The target is molybdopterin-guanine dinucleotide biosynthesis protein MobB from Halobacteria.

Target sequence: MKVIGVAGPSDSGKTTSVAALAGRLRERGTVATVKHLTHEPDVDTEGKDTARHRAGGAAHTVGLTDEGTWFATGEGRTLADVLGEFSRTYDYAIVEGFSGSDLPKVVLGDRAVEPPIVARAANASDLDVEEVLRAVETLPKYEP

Starting minibinder: MYSFLLEGREFEIDVDSVDDPAFIDAVADALARNGLRSNFAAAAPLGPDEALVHLISESGRWYEFNIRRRRPRR

Co-folded model of the target and the binder:
Amino acid sequence: MKVIGVAGPSDSGKTTSVAALAGRLRERGTVATVKHLTHEPDVDTEGKDTARHRAGGAAHTVGLTDEGTWFATGEGRTLADVLGEFSRTYDYAIVEGFSGSDLPKVVLGDRAVEPPIVARAANASDLDVEEVLRAVETLPKYEP
Amino acid sequence: MYSFLLEGREFEIDVDSVDDPAFIDAVADALARNGLRSNFAAAAPLGPDEALVHLISESGRWYEFNIRRRRPRR
Repeated sequence: MKVIGVAGPSDSGKTTSVAALAGRLRERGTVATVKHLTHEPDVDTEGKDTARHRAGGAAHTVGLTDEGTWFATGEGRTLADVLGEFSRTYDYAIVEGFSGSDLPKVVLGDRAVEPPIVARAANASDLDVEEVLRAVETLPKYEP
Repeated sequence: MYSFLLEGREFEIDVDSVDDPAFIDAVADALARNGLRSNFAAAAPLGPDEALVHLISESGRWYEFNIRRRRPRR
């Protein structure tokens, strides 16, 4: 599986760039997407209260319906665990955010981010998507 | 319209396909409106109208579920 990150400030067009890359990579193989969700100003509900309201009591709960919907839950999973699971099935993964990771990444804007950097553009409209697609194919396969 | 089940609750999101760029945000929003805020979410296709979703909540719990298009018109 080839993994490419997209980093930049929240209004730099990260989601637009991810959508463009994903649309092009889907022409070549199966694509998983990962997004780092900003938990800025969540002051009206704490995580403990949220967990308490929805927790049925079990650390590993499994549910299945007659219509084929299911869920599972537990603790102790990371980005690396999720990518490791995807690497068995999918050809590409695009990771939006995680600018502090060591993943190869496209950087939008002038923000300092952790290398390696595959490409940089001021915003989504300035990004050379064809250059990024070529670079993605040269990346080593993701290893957990 | 897509739907999923989490901890005995059914959720619906209004997106056109599992490939919609708003897909992850729509899932996270539906859960946040119901008291589950997430640190990250991931989506991977399971079929033309079905996706696997992984979430890690702000409390550190992980969730994994399928999300499916609602039953087609007859």

Nothing was tested in an assay, so every structure and every effect on binding described here is a model's prediction.

## Variant 1: A41->I

Computationally, the binder carrying A41->I bound far better than the starting design. In the binder's third strand, A41 had offered only a backbone hydrogen bond to target K35. Isoleucine kept that bond and added packing against target L37. The gain plausibly came from this hydrophobic contact, perhaps helped by the preference of beta-branched residues for strands. This variant became the baseline.

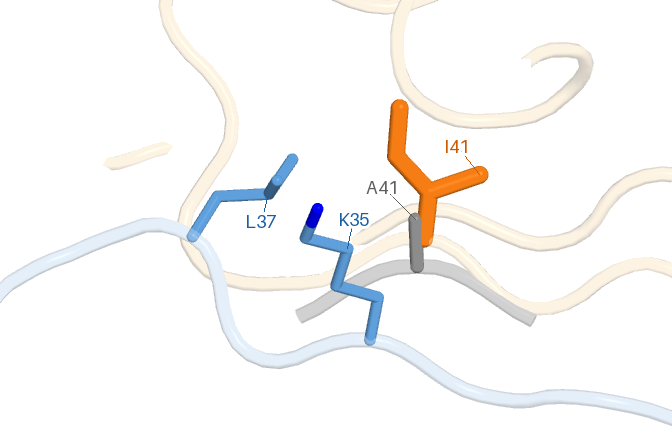
A41->I beside target K35 and L37, with the old side chain gray, the new one orange and target residues blue. Dashes in these pictures mark polar contacts in a single prediction; only those that persist from model to model count as bonds in the text.

## Variant 2: N66->Y and R68->H

With N66->Y and R68->H, predicted engagement with the target faded sharply. In the binder's fifth strand, N66 had hydrogen-bonded to the backbone of target G68 and W70, and R68 to that of target E67. The variant could not be placed reliably on the target, leaving its contacts unknown. Disruption of those bonds was a possible cause, but neither change could be blamed alone. Both were dropped.

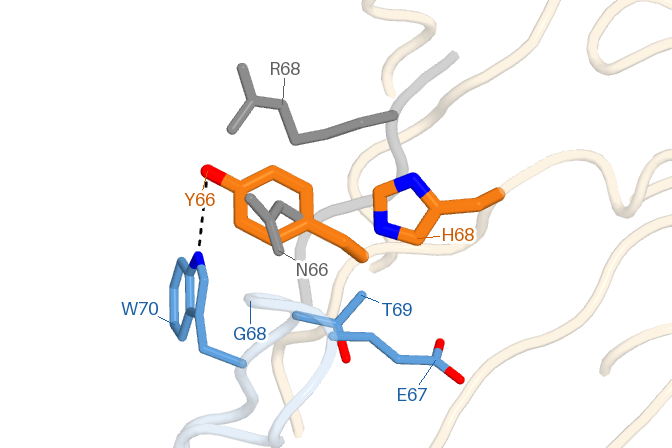
N66->Y and R68->H near target E67, G68, T69 and W70.

## Variant 3: I24->A

Set against the baseline, the I24->A variant was predicted to bind far more weakly. From the binder's first helix, I24 had rested on target T33, V34 and K35. Alanine made no lasting contact, and binder F40 also lost target T78. A methyl group was probably too short to bridge the gap between helix and target strand. I24 stayed.

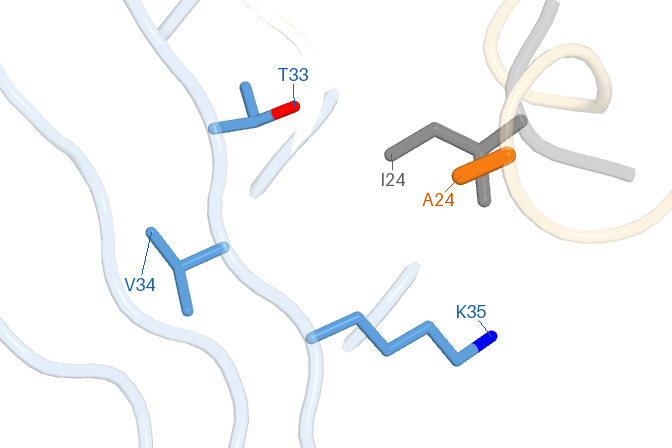
I24->A near target T33, V34 and K35.

## Variant 4: N39->E

For N39->E, modelled binding was stronger than the baseline's. Both residues, in the binder's third strand, made the same backbone hydrogen bond to target L37. Glutamate added a negative charge but no salt bridge, and binder I56 lost its packing on target T78, so the contacts did not explain the gain. The change was carried into the baseline.

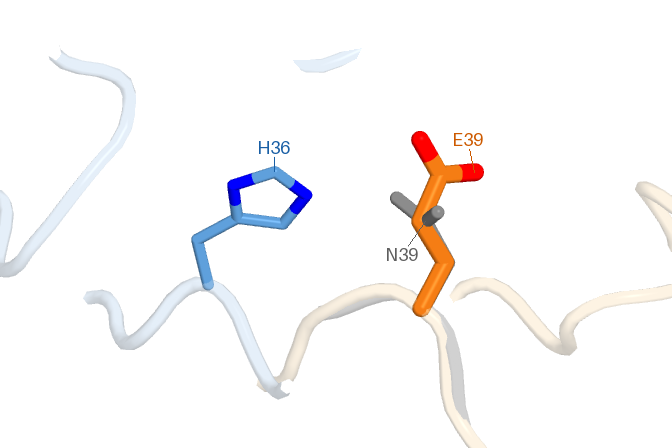
N39->E near target H36, with the old binder laid onto the new pose.

## Variant 5: L46->G

L46->G left predicted binding about where it was. In the binder's third strand, L46 had only grazed target Y90, and glycine had no persistent contact. Elsewhere, binder L5 picked up target G63. The leucine apparently contributed little to the interface, and the baseline was unchanged.

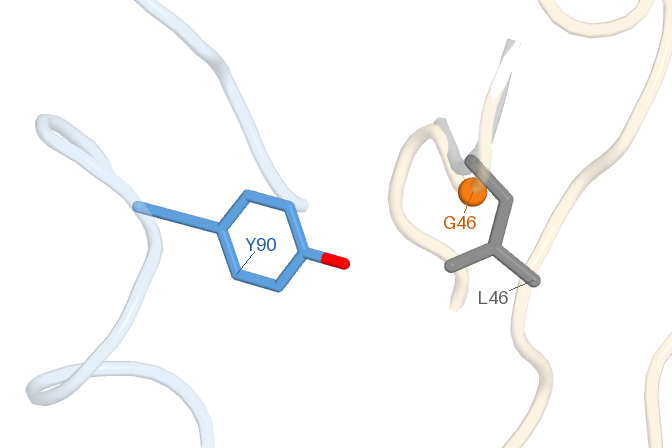
L46->G near target Y90.

## Variant 6: V27->I and N34->D

Computationally, the binder carrying V27->I and N34->D compared favorably with the baseline. Both positions lay in the binder's first helix, and neither held a contact with the target before or after. An effect on the binder's own packing or charge was conceivable, but the contacts offered no explanation, and neither change was tested alone. Both joined the baseline.

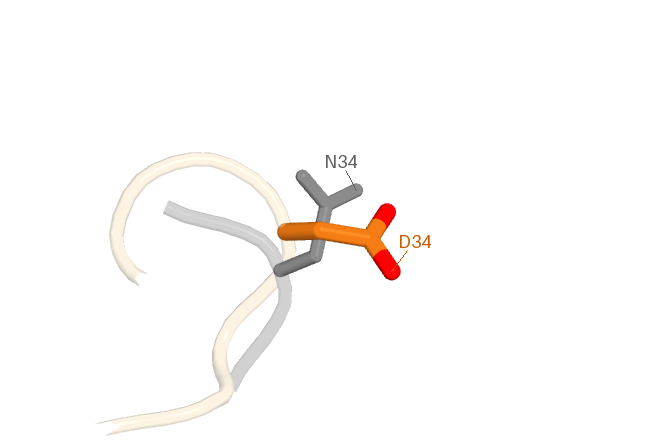
N34->D, with no target residue close enough to be drawn.

## Variant 7: E58->D

The E58->D variant's predicted engagement remained steady. The change shortened an acidic side chain in a binder loop, and neither form made a consistent contact with the target. Binder E10 was no longer close to the like-charged target E67, without evident benefit. The baseline kept E58.

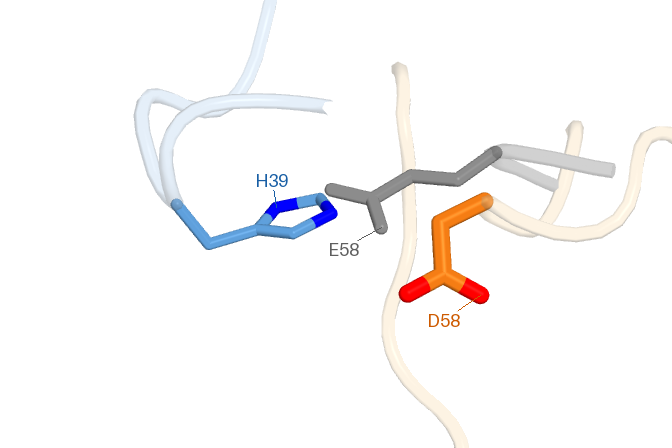
E58->D near target H39.

## Variant 8: A44->V

Against the baseline, A44->V gave far weaker predicted binding. Valine, in the binder's third strand, touched target A32, F86 and Y90 just as alanine had. However, binder I24 lost target T33 and V34, binder D19 lost its packing on target R26, and binder E64 came near the like-charged target E85. The site seemed to fit alanine closely, with extra bulk shifting the binder enough to loosen contacts elsewhere. The change was discarded.

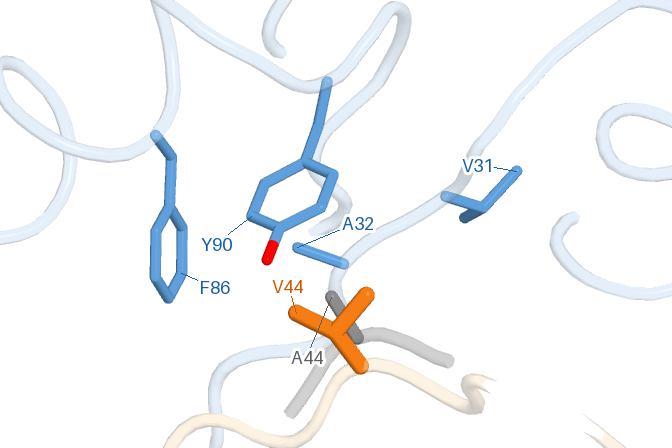
A44->V among target V31, A32, F86 and Y90.

## Variant 9: L5->M

For L5->M, computed binding was on par with the baseline's. In the binder's first strand, L5 had leaned on target F71. The longer, more flexible methionine kept that contact and also reached target G63 and T65. Touching more of the target brought no clear advantage, which suggested that either hydrophobic residue sufficed. L5 was retained.

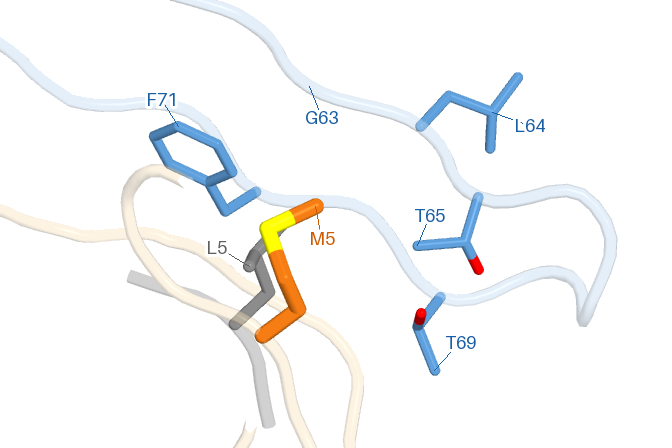
L5->M near target G63, L64, T65, T69 and F71.

## Variant 10: N66->T

N66->T compromised predicted binding. Threonine preserved the binder's backbone pairing and packing with target W70, but lost asparagine's side-chain hydrogen bonds to the backbone of target G68 and W70, along with the contact to target T69. Binder L5 also slipped from target F71 to T65. A short hydroxyl side chain probably could not reproduce the amide's reach and bonding geometry. The baseline kept N66.

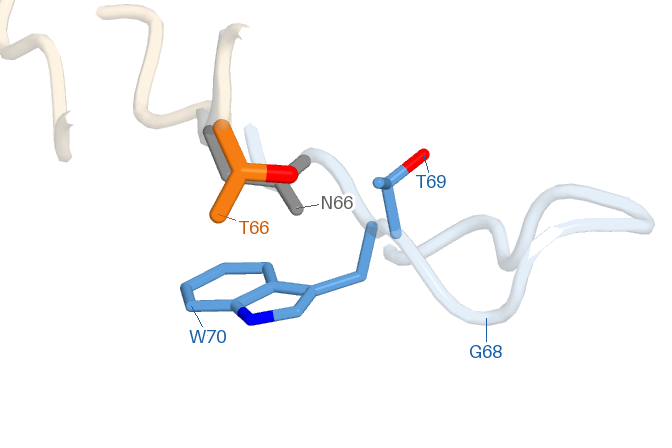
N66->T beside target G68, T69 and W70.

## Variant 11: I24->V

Computationally, the binder carrying I24->V bound far worse than the baseline. Valine still reached target K35 from the binder's helix, but lost target T33 and V34. It is just one carbon smaller than isoleucine, so this result, together with the alanine variant, suggested that hydrophobic character needed sufficient length to be useful here. The change was not adopted.

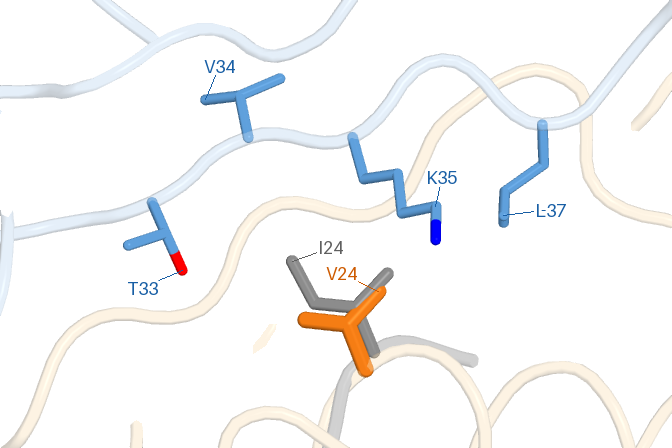
I24->V near target T33, V34, K35 and L37.

## Variant 12: I56->E

With I56->E, predicted engagement faded. In the binder's fourth strand, I56 had lain against target R77. Glutamate might have paired with that arginine, but it only brushed it and formed no salt bridge. Binder H54 gained packing on target R77 while losing target F86. Close nonpolar packing against the arginine appeared more useful here than an opposite charge. I56 stayed.

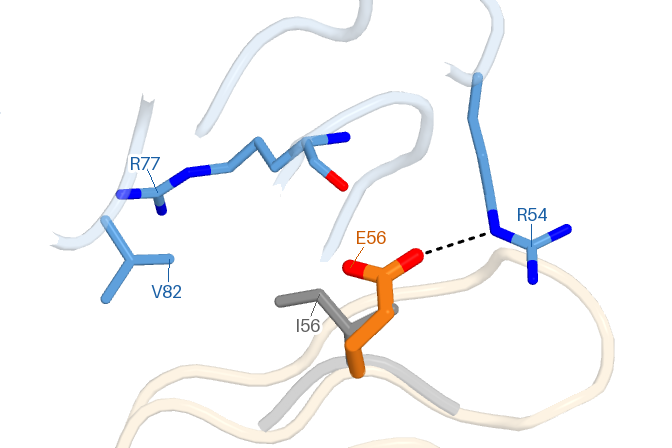
I56->E near target R54, R77 and V82.

## Variant 13: A44->S and F65->Y

Next to the baseline, the variant with A44->S and F65->Y was predicted to bind far more weakly. Binder A44 had nestled against target A32, F86 and Y90, and binder F65, in the fifth strand, against target F71. No trustworthy complex emerged for the variant. Each change added a hydroxyl at a nonpolar contact, which can be costly without a hydrogen-bonding partner, but their effects could not be separated. Neither was kept.

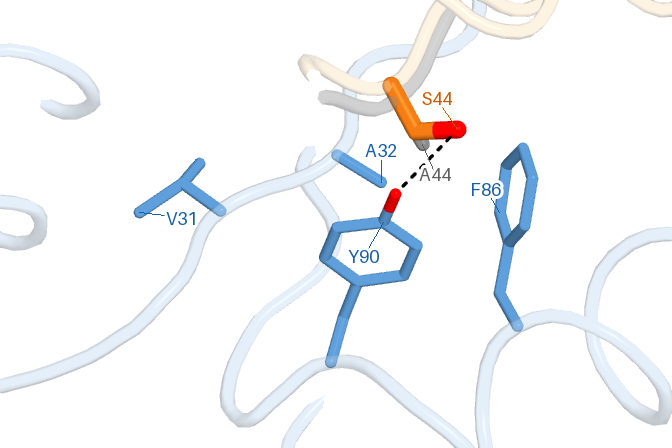
A44->S among target V31, A32, F86 and Y90.

## Variant 14: R37->Q

For R37->Q, modelled binding roughly matched the baseline's. Neither arginine nor glutamine at this binder loop position had a stable contact with the target, consistent with the loss of positive charge making little difference. The baseline was unchanged.

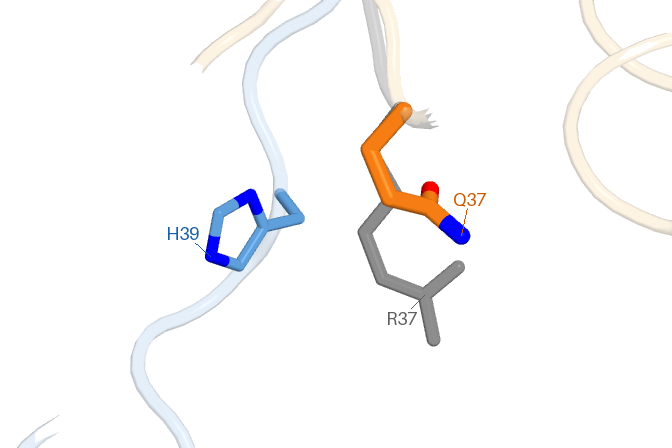
R37->Q near target H39.

## Variant 15: N66->G

N66->G weakened predicted binding. Removing the binder's side chain eliminated its hydrogen bonds to target G68 and W70. Even the backbone pairing with target W70, which threonine had preserved, gave way to a glancing contact. Glycine's flexibility may have loosened the strand, but the loss shared by both variants pointed to the asparagine amide as the useful feature. N66 remained.

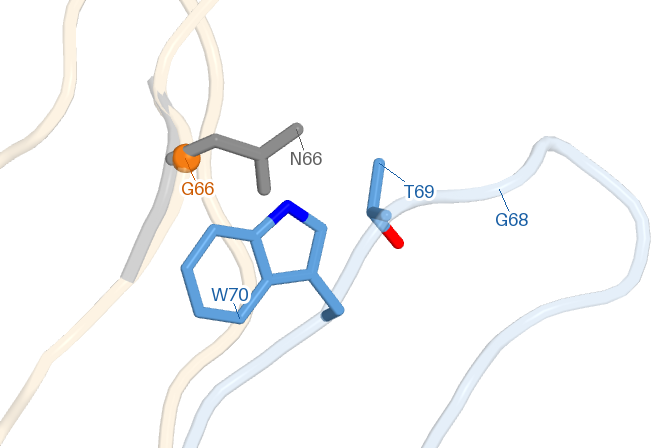
N66->G beside target G68, T69 and W70.

## Variant 16: I41->M and I56->L

Computationally, the binder carrying I41->M and I56->L compared unfavorably with the baseline. Binder M41 kept the backbone bond to target K35 and the packing on target L37, whereas binder L56 only skimmed target R77. Binder I24 traded target V34 for L37, binder F40 also lost V34, and binder D25 lost its packing on target K35. Both changes removed beta-branching from a strand, which may have unsettled the fit, though their separate effects were unknown. Both were dropped.

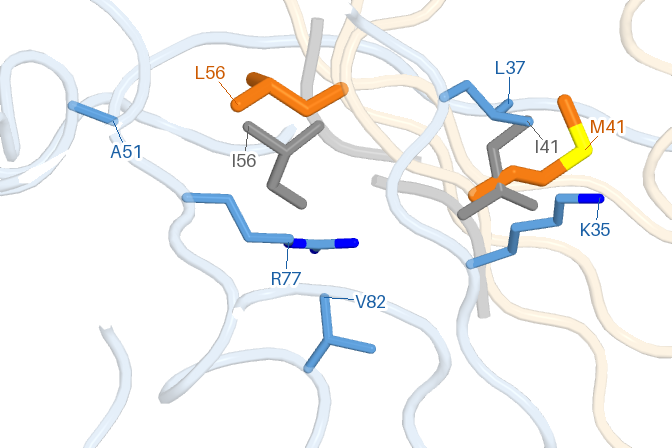
I41->M and I56->L near target K35, L37, A51, R77 and V82.

## Variant 17: L52->N

The L52->N variant's predicted engagement declined. In the binder's fourth strand, L52 had packed against target W70, which asparagine hardly reached. Binder A44 gained a backbone hydrogen bond to target Y90 but lost target A32, and binder P45 lost its packing on Y90. A polar amide was probably a poor substitute for leucine beside the tryptophan ring. The baseline kept L52.

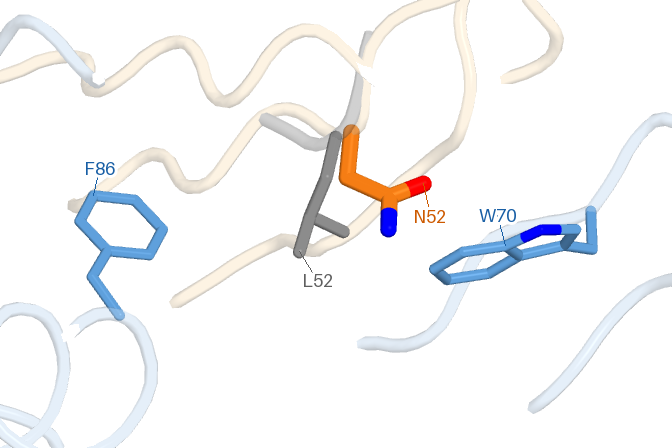
L52->N near target W70 and F86.

## Variant 18: F40->I

Compared with the baseline, the F40->I variant was predicted to bind more weakly. From the binder's third strand, F40 had occupied a largely hydrophobic pocket formed by target V34, H36, T78, L79, V82 and F98. Isoleucine retained only F98, although binder I56 regained target T78. The smaller, branched side chain probably could not span the space filled by the ring. F40 was retained.

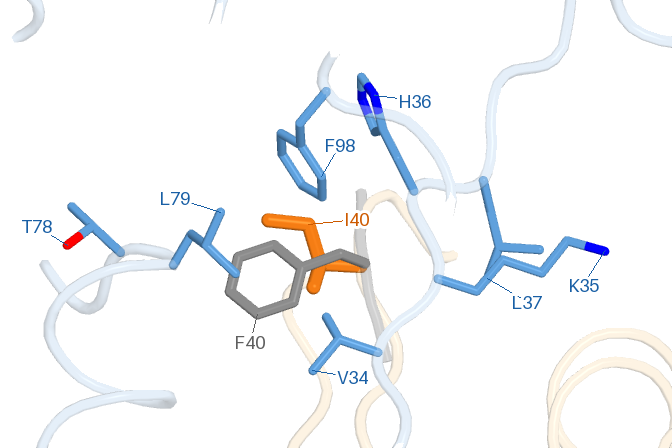
F40->I among target V34, K35, H36, L37, T78, L79 and F98.

## The final design and what the predictions favored

The best design carried A41->I, N39->E, V27->I and N34->D. It was predicted to bind far better than the starting design, and its interface was modelled with confidence.

Final sequence: MYSFLLEGREFEIDVDSVDDPAFIDAIADALARDGLRSEFIAAAPLGPDEALVHLISESGRWYEFNIRRRRPRR

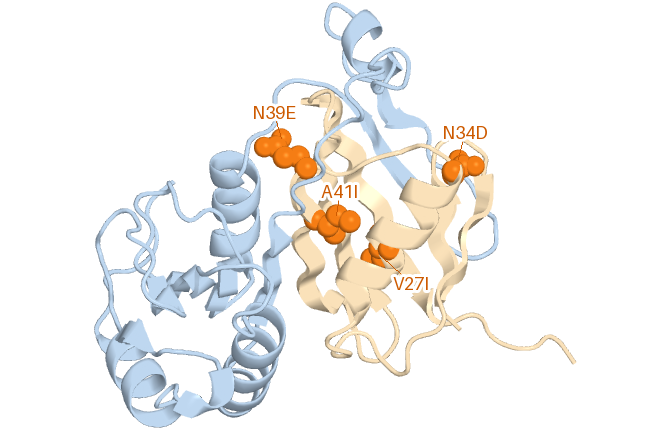
The final complex, with the target pale blue, the binder pale orange and side chains that differ from the start shown as orange spheres.

The predictions favored a binder that paired with two stretches of target backbone. Binder E39, I41 and A43 bonded to target L37, K35 and T33, while binder W62, E64 and N66 bonded to target G74, A72 and W70. Salt bridges joined binder D19, D25, R61 and E64 to target R26, K35, E75 and R77, respectively, though none was tested directly.

Around that framework, the preferred side chains were closely matched to their sites. On the binder, these were an aromatic ring at 40 for the pocket around target V34, L79 and F98, a small alanine at 44 beside target F86 and Y90, and an asparagine amide at 66 for the backbone of target G68 and W70. Isoleucine was favored at binder positions 24, 41 and 56, against target T33 to K35, L37 and R77, respectively, and leucine at 52 against target W70. Binder E39 and the I27/D34 pair were also favored, for reasons the contacts did not reveal, while binder positions 5, 37, 46 and 58 tolerated the changes tried.

The predictions argued against shortening binder I24, enlarging A44, shrinking F40, giving up the N66 amide, or placing polar side chains at 52 and 56.